# A minibinder against the nitrite reductase small subunit

The target was the nitrite reductase (NADH) small subunit from Actinomycetes.

Target sequence: MTQPALPTTPADGGSWVHVADLKDVGRRKRKQVEVGGCPIALFLVDDEVFAVDDTCIHQEKSLAKGTLLNGQVICPGHQWRFDPRTGEPQDQDGRLATYAVQVTEEGAVLVDPNPATPRVPTTAESAITSGGAS

Starting binder sequence: EKLLKKLDKVLKKKEDGVQEIYVNDYESEYGDMLAIFWNDGKINGLAFEIKGKQGYIPNASNEDYISFLEDALKNTDDKEFKLVLNRLIKYLQ

Computed backbone of the complex, before any changes:
């Protein structure tokens, strides 16, 4: 039996928003977009588009303004490395939220702004900030 | 020559974050890119992709950045990209 796996189903009501065209994402393998004031970073990896929070979990820098190497995004702030497929940092705990993506036959990139997986803050930043003298 | 002008603008501006210099405009199929990470007016990381090979060095001394760039030079045949890498080496000296 072959059942195609549906893309991550949007929470309640399919809130698909046309945020970009595929050619614009493909130009630099990424694009920053915004839905309802929420910045989302799109990344093209192995011919698939992934969407995560654009705001880094460490110092709130824009991930779309980072560098994409070997399928990992390097944040322009303190160079934390994230997997855009999962939102997970390479060497720390925490996670960026991820968002469901559909690409139409016409090349429209649609995103559901209700997270598919939630953002999780990092403890690394907390450990650094809580270690300061008072 | 045009990549050199782009590098010179990056080196003058020293804008926090990362600046990428591509040999051509083909994002998905080019092999040559240099990324320069900046913090507080100083380079705090370098990365390249050349013919599918990737390199990355964060938070190093200028001497280590120079060695990294000399290694990147061995991987490129593009004349203008070699000039960019050599100009950056000179800047770090």
């Amino acid at each position: 039996m072959t059942q195609p796996a549906l893309p991550t189903t949007p929470a309640d009501g399919g809130s698909w928003v046309h945020v970009a065209d595929l050619k614009d994402v493909g130009r630099r393998k990424r694009k920053q977009v915004e839905v309802g004031g929420c910045p989302i970073a799109l990344f093209l990896v192995d011919d698939e588009v992934f969407a995560v929070d654009d705001t880094c979990i460490h110092q709130e820098k824009s991930l779309a303004k980072g560098t994409l190497l070997n399928g990992q995004v390097i944040c322009p702030g303190h160079q934390w490395r994230f997997d855009p497929r999962t939102g997970e940092p390479q060497d720390q705990d925490g996670r960026l939220a991820t968002y469901a993506v559909q690409v139409t036959e016409e090349g429209a990139v649609l995103v559901d702004p209700n997270p598919a997986t939630p953002r999780v803050p990092t403890t690394a930043e907390s450990a650094i900030t809580s270690g300061g003298a008072s | 020559e045009k990549l050199l002008k782009k590098l010179d603008k990056v080196l003058k501006k020293k804008e926090d974050g990362v600046q990428e210099i591509y040999v051509n405009d083909y994002e998905s199929e080019y092999g040559d890119m240099l990324a320069i990470f900046w913090n507080d007016g100083k380079i705090n990381g370098l990365a390249f992709e050349i013919k599918g090979k990737q390199g990355y060095i964060p938070n190093a001394s200028n001497e280590d950045y120079i060695s990294f760039l000399e290694d990147a030079l061995k991987n490129t045949d593009d004349k203008e990209f070699k000039l960019v890498l050599n100009r950056l080496i000179k800047y770090l000296q």

Every structure and effect described here came from computational prediction, and none was measured.

## Binder strand 1 and the target's R30 and T67

The first step combined two binder swaps, E20→G and E27→Q. E20, on strand 1, formed a salt bridge with target R30 and a hydrogen bond to T67, while E27 sat in a loop with no lasting contact. Predicted affinity fell far below that of the parent sequence, meaning the best design so far, which stayed in place. The variant had no reliable binding position. Glycine removed the carboxylate and may also have loosened the strand.

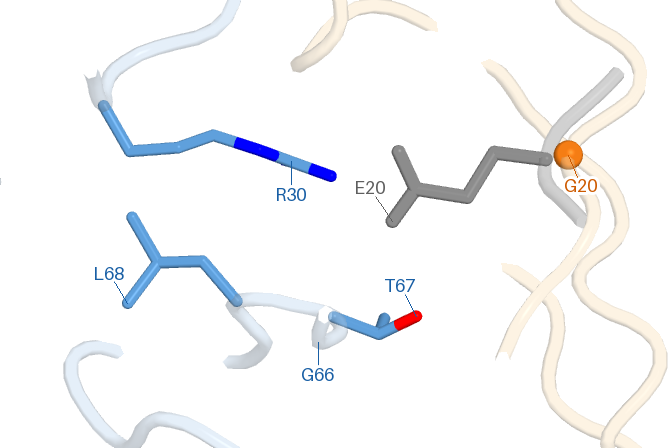
E20→G overlaid on the parent's pose near target R30 and T67, with the old side chain in gray, the new residue in orange and the target in blue. Each close-up shows one of several predicted models, with close polar atoms joined by dashes; the text counts only contacts that most of the models share.

The next step made E20→L, E27→G and P58→S, replacing the same two glutamates and a strand 4 proline that grazed target Q79. On this prediction, the swaps would make binding much weaker, and they were dropped. The new contacts were uncertain, but leucine could supply neither of E20's polar bonds, a plausible source of the loss.

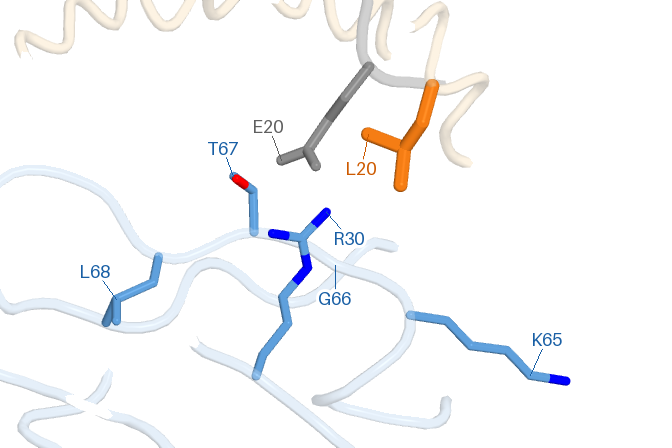
E20→L beside target R30, K65 and T67.

E20→F came with S28→D and Y56→F. Besides the glutamate paired with R30, this replaced a loop serine without a regular partner and a strand 4 tyrosine that lay against target I74 and Q79, hydrogen bonding to the latter. Introducing these swaps was predicted to lower binding, so they were discarded. No dependable complex emerged. Both phenylalanines removed polar groups, and either could have mattered.

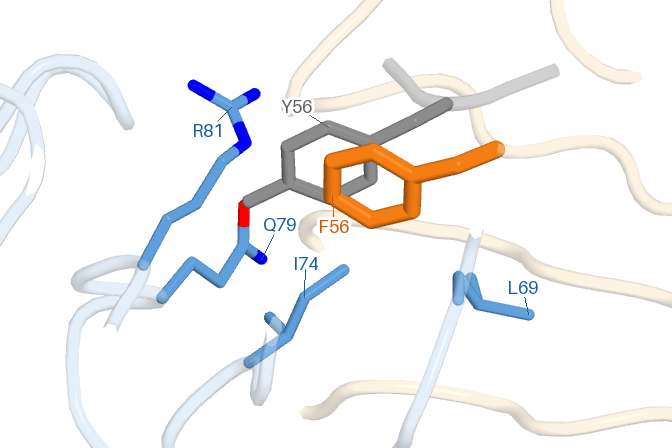
Y56→F among target L69, I74, Q79 and R81.

E20→L returned alongside G17→L and A35→H. While E20 engaged target R30 and T67, the loop residue G17 only brushed P76, and A35 on strand 2 brushed T67. Modelled affinity diminished against the parent sequence, which was retained. The binder's placement was unclear, so the lost salt bridge and crowding at two formerly small residues both remained possible causes.

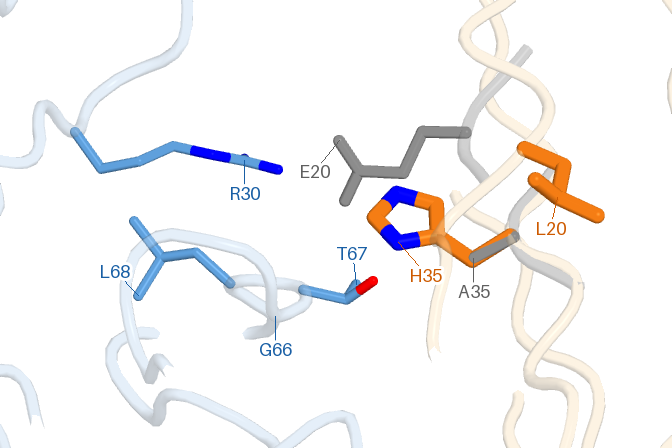
E20→L and A35→H overlaid on the parent's pose, near target R30, G66, T67 and L68.

## Binder strands 2 and 3 and the target surface from T67 to Q79

This step combined E27→Q, F37→L and G45→T. F37 on strand 2 rested against target I74, P76 and Q79, G45 on strand 3 just reached Q79, and E27 had no steady partner. By the prediction, binding would be far weaker, and the swaps were rejected. With no trustworthy arrangement to inspect, one could only infer that leucine covered less surface than the ring, or that threonine needed more room than glycine.

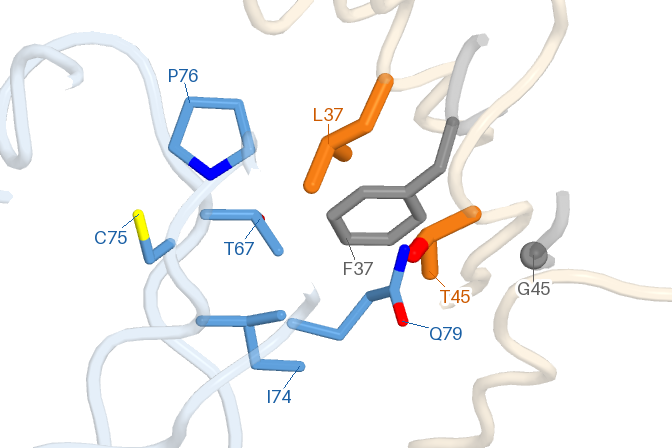
F37→L and G45→T facing target I74, P76 and Q79.

G45→I was then tried alone, at the glycine lying close to target Q79. Introducing it was expected to lower binding sharply, and the parent sequence stood. The binder could not be placed with confidence. Because this swap was isolated, it implicated position 45 directly: a branched side chain may not have fitted there, or the backbone may have needed glycine's flexibility.

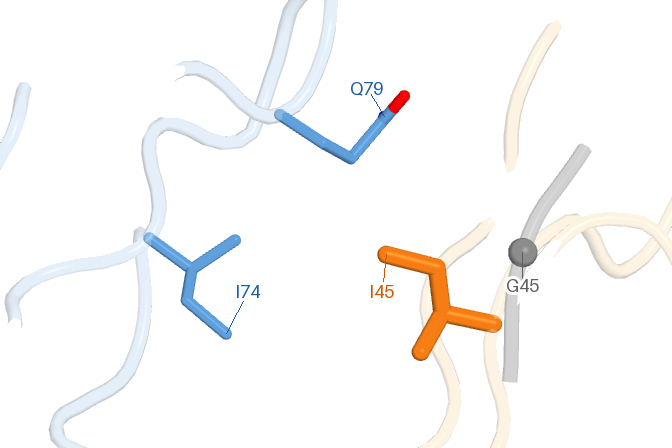
G45→I next to target I74 and Q79.

F37→L was next grouped with F48→V and Q54→V. F37 covered target I74, P76 and Q79, and F48 on strand 3 skimmed L69. Q54 on strand 4 leaned on target L69 and N70 and hydrogen bonded to the N70 backbone. Computed affinity dropped steeply, and nothing was carried forward. The complex was too uncertain to interpret, though shrinking all three side chains probably cost packing.

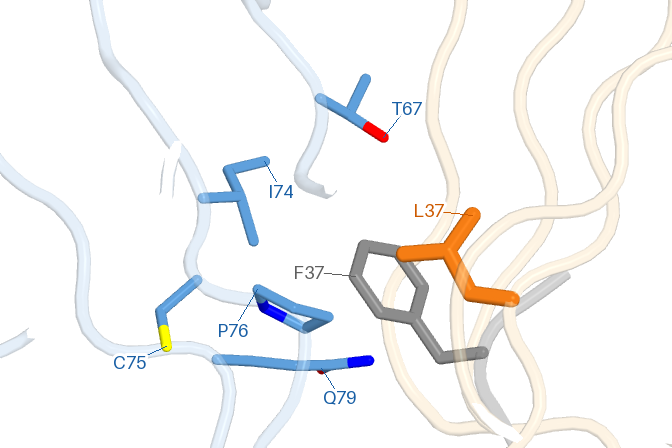
F37→L against target T67, I74, C75, P76 and Q79.

G31→S, M33→A and F48→G followed. The loop residue G31 made no consistent contact, M33 on strand 2 lightly touched target T67 and L69, and F48 lightly touched L69. On this prediction, the trio would weaken binding greatly, so it was set aside. No clear binding position was found. Such faint original contacts hardly explained the loss; perhaps M33 and F48 supported the binder's own fold.

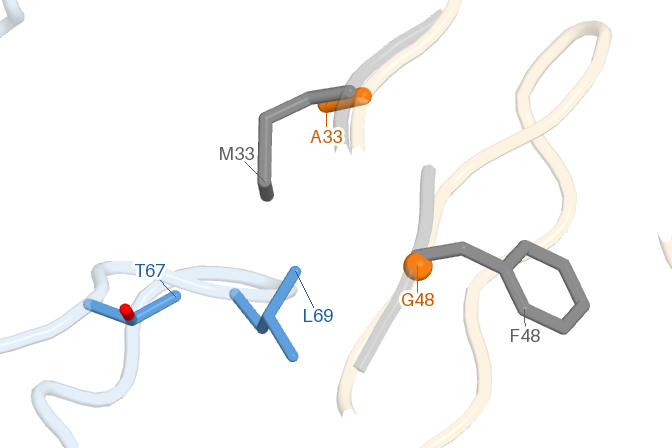
M33→A and F48→G overlaid on the parent's pose, beside target T67 and L69.

Another single swap, G45→Q, replaced the glycine bordering target Q79. Introducing glutamine was predicted to lower binding, and glycine stayed. The variant's contacts could not be trusted. The penalty was smaller than with isoleucine, perhaps because glutamine could bend away more easily, but both results suggested little room for a side chain.

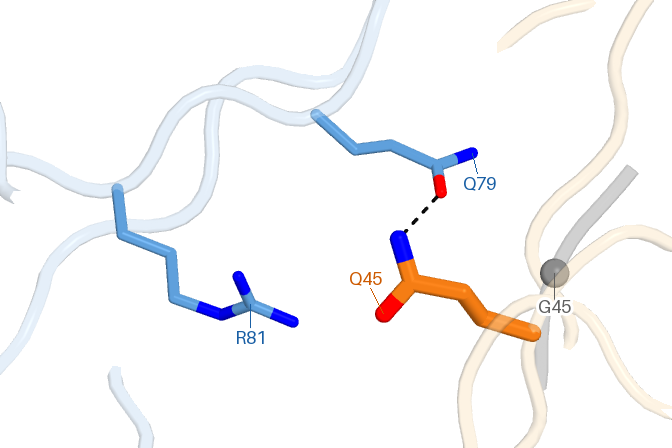
G45→Q near target Q79 and R81.

The next step joined G31→S, F37→W and N44→Q. G31 had no regular partner, F37 lay on target I74, P76 and Q79, and N44 on strand 3 held Q79 through a backbone hydrogen bond and a further hydrogen bond. Predicted affinity improved, and this variant became the parent sequence.

W37 kept the old ring's contacts, reached target T67 and hydrogen bonded to the C75 backbone. Q44 retained only the backbone bond to Q79, and S31 remained unengaged. Elsewhere, binder Y22 gained a hydrogen bond to target R30. Tryptophan's broader ring and NH donor offered a likely explanation, although no variant separated it from its companions.

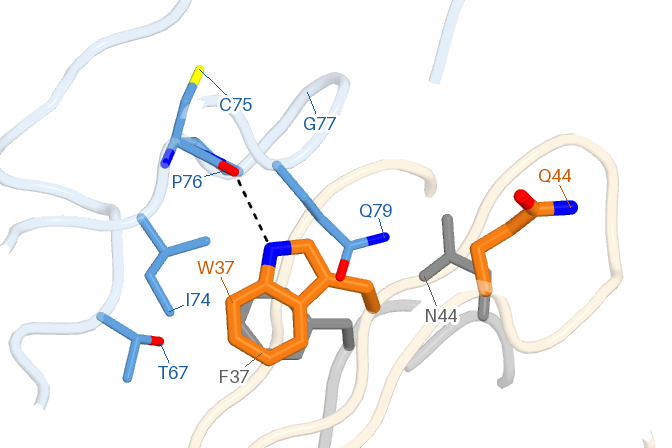
F37→W and N44→Q with target T67, I74, C75, P76 and Q79.

## Binder strands 1 and 4 and their target partners

Q54→Y altered just the glutamine that lay against target L69 and N70 and bonded to the N70 backbone. On this prediction, the swap would make binding stronger, and it entered the parent sequence. Y54 still met both residues, although the hydrogen bond disappeared. An aromatic face probably suited the nonpolar L69 well enough to outweigh that loss.

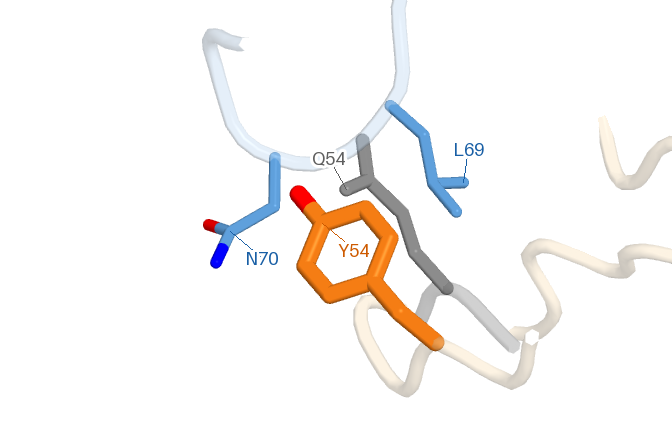
Q54→Y alongside target L69 and N70.

E20→S, Y26→H and Y54→A came next. In this parent, E20 nestled against target T67 in addition to its bonds with T67 and R30. The loop residue Y26 grazed target R27, and Y54 covered L69 and N70. Introducing the swaps was expected to reduce binding greatly, and they were abandoned. The modelled placement was unreliable, plausibly because two separate contact patches had been trimmed at once.

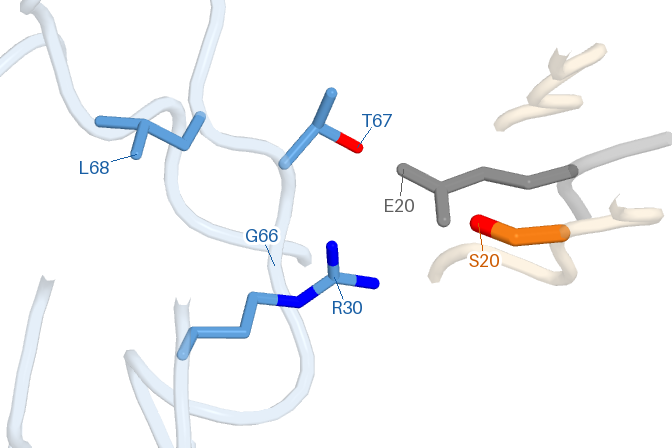
E20→S near target R30, G66, T67 and L68.

E20→T then changed only the glutamate that engaged target R30 and T67. Computed affinity diminished relative to the parent sequence, so E20 was kept. T20 merely brushed T67, with neither the salt bridge nor the hydrogen bond. Since threonine generally suits strands, the loss pointed to glutamate's charge and reach, consistent with every earlier variant that had replaced it.

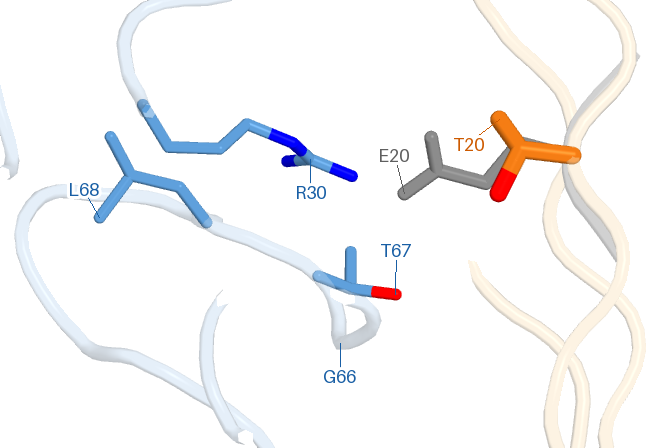
E20→T facing target R30 and T67.

The following step made V18→T, D25→S and Y56→A. V18 on strand 1 sat against target G66 and P76, the loop residue D25 skimmed R28, and Y56 covered I74 and Q79 while hydrogen bonding to Q79. By this prediction, binding would be much weaker, and the parent sequence was unchanged. No convincing complex was obtained. Removing the tyrosine ring or putting a hydroxyl into valine's nonpolar contact could each have contributed.

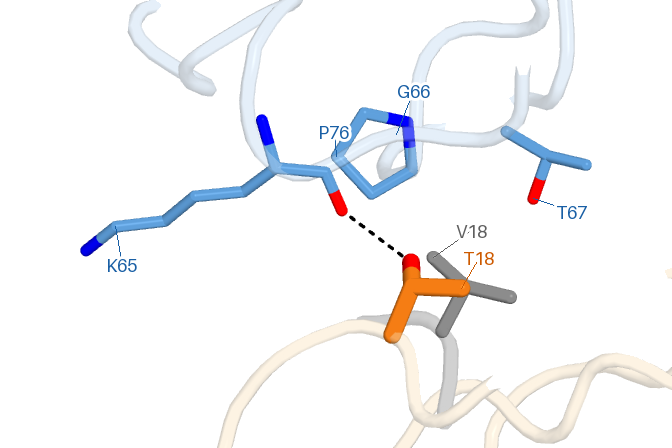
V18→T beside target K65, G66, T67 and P76.

V18→L was combined with D25→Y and S28→E. Beforehand, V18 met target G66 and P76, D25 scarcely reached R28, and S28 had no persistent contact. Introducing the set was predicted to lower binding substantially, and it was not kept. L18 still met G66 and P76, but neither Y25 nor E28 found a steady partner. The binder shifted, and its E20 no longer nestled against target T67. The longer leucine may have displaced the strand, though losing a negative charge near R28 could also have mattered.

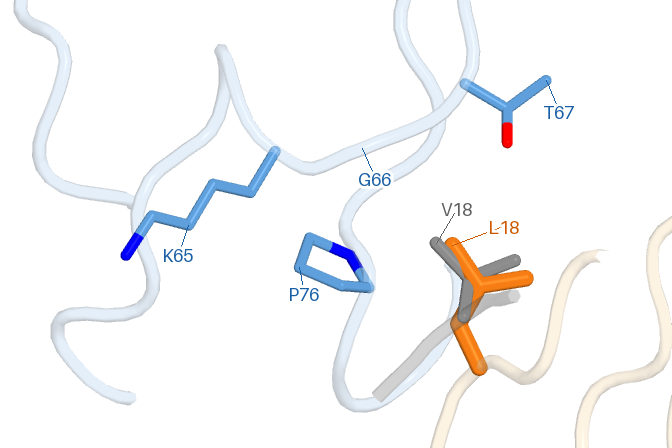
V18→L against target G66 and P76, with K65 and T67 nearby.

F48→Y and Y56→W exchanged two aromatic residues. F48 had only slight contact with target L69, whereas Y56 rested on I74 and Q79 and hydrogen bonded to Q79. Modelled affinity improved over the parent sequence, and both swaps were adopted. Y48 still only grazed L69, while W56 preserved the tyrosine's contacts, including a hydrogen bond to Q79, and extended to target R81. The larger ring plausibly helped, since arginine often lies well against aromatic faces, but a contribution from Y48 could not be excluded.

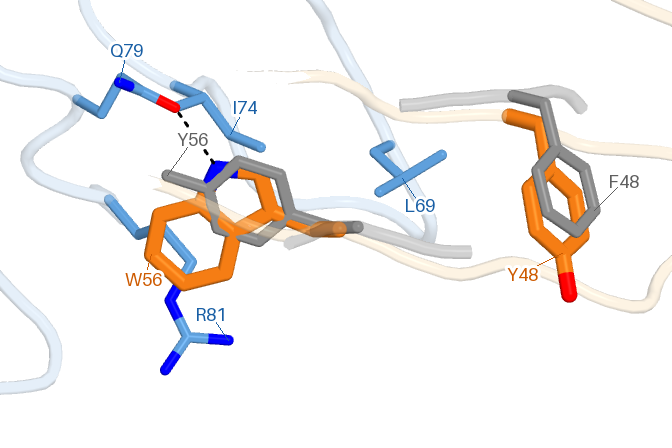
Y56→W and F48→Y among target L69, I74, Q79 and R81.

## The whole interface

The best design carried G31→S, F37→W, N44→Q, F48→Y, Q54→Y and Y56→W. Its predicted binding was far better than that of the starting design, and its interface was modelled with confidence.

Final binder sequence: EKLLKKLDKVLKKKEDGVQEIYVNDYESEYSDMLAIWWNDGKIQGLAYEIKGKYGWIPNASNEDYISFLEDALKNTDDKEFKLVLNRLIKYLQ

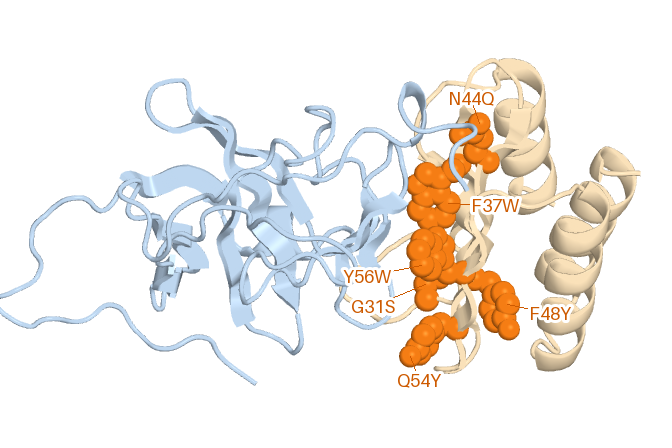
The final complex, with the target in pale blue, the binder in pale orange and the side chains that differ from the start as orange spheres.

The predictions favored broad aromatic side chains that could also hydrogen bond at binder positions 37, 54 and 56. In the final model, W37 covered target T67, I74, P76 and Q79 and bonded to the C75 backbone. Y54 lay on L69 and N70, now with a hydrogen bond to N70, and W56 spanned I74, Q79 and R81. Binder Q44 added a backbone hydrogen bond to Q79.

Near the target's arginines, the predictions favored a long acidic side chain at binder position 20, pairing with R30 and bonding to T67. In the final model, binder D25 formed a salt bridge with target R28, Y22 lay against that same arginine, and the compact, nonpolar V18 met G66 and P76.

The clearest things to avoid, judging from single swaps, were giving up E20's charge and reach and adding bulk at G45. Less certainly, because those swaps came in groups, the predictions also disfavored replacing V18 or shrinking the side chains at positions 33, 37, 48, 54 and 56.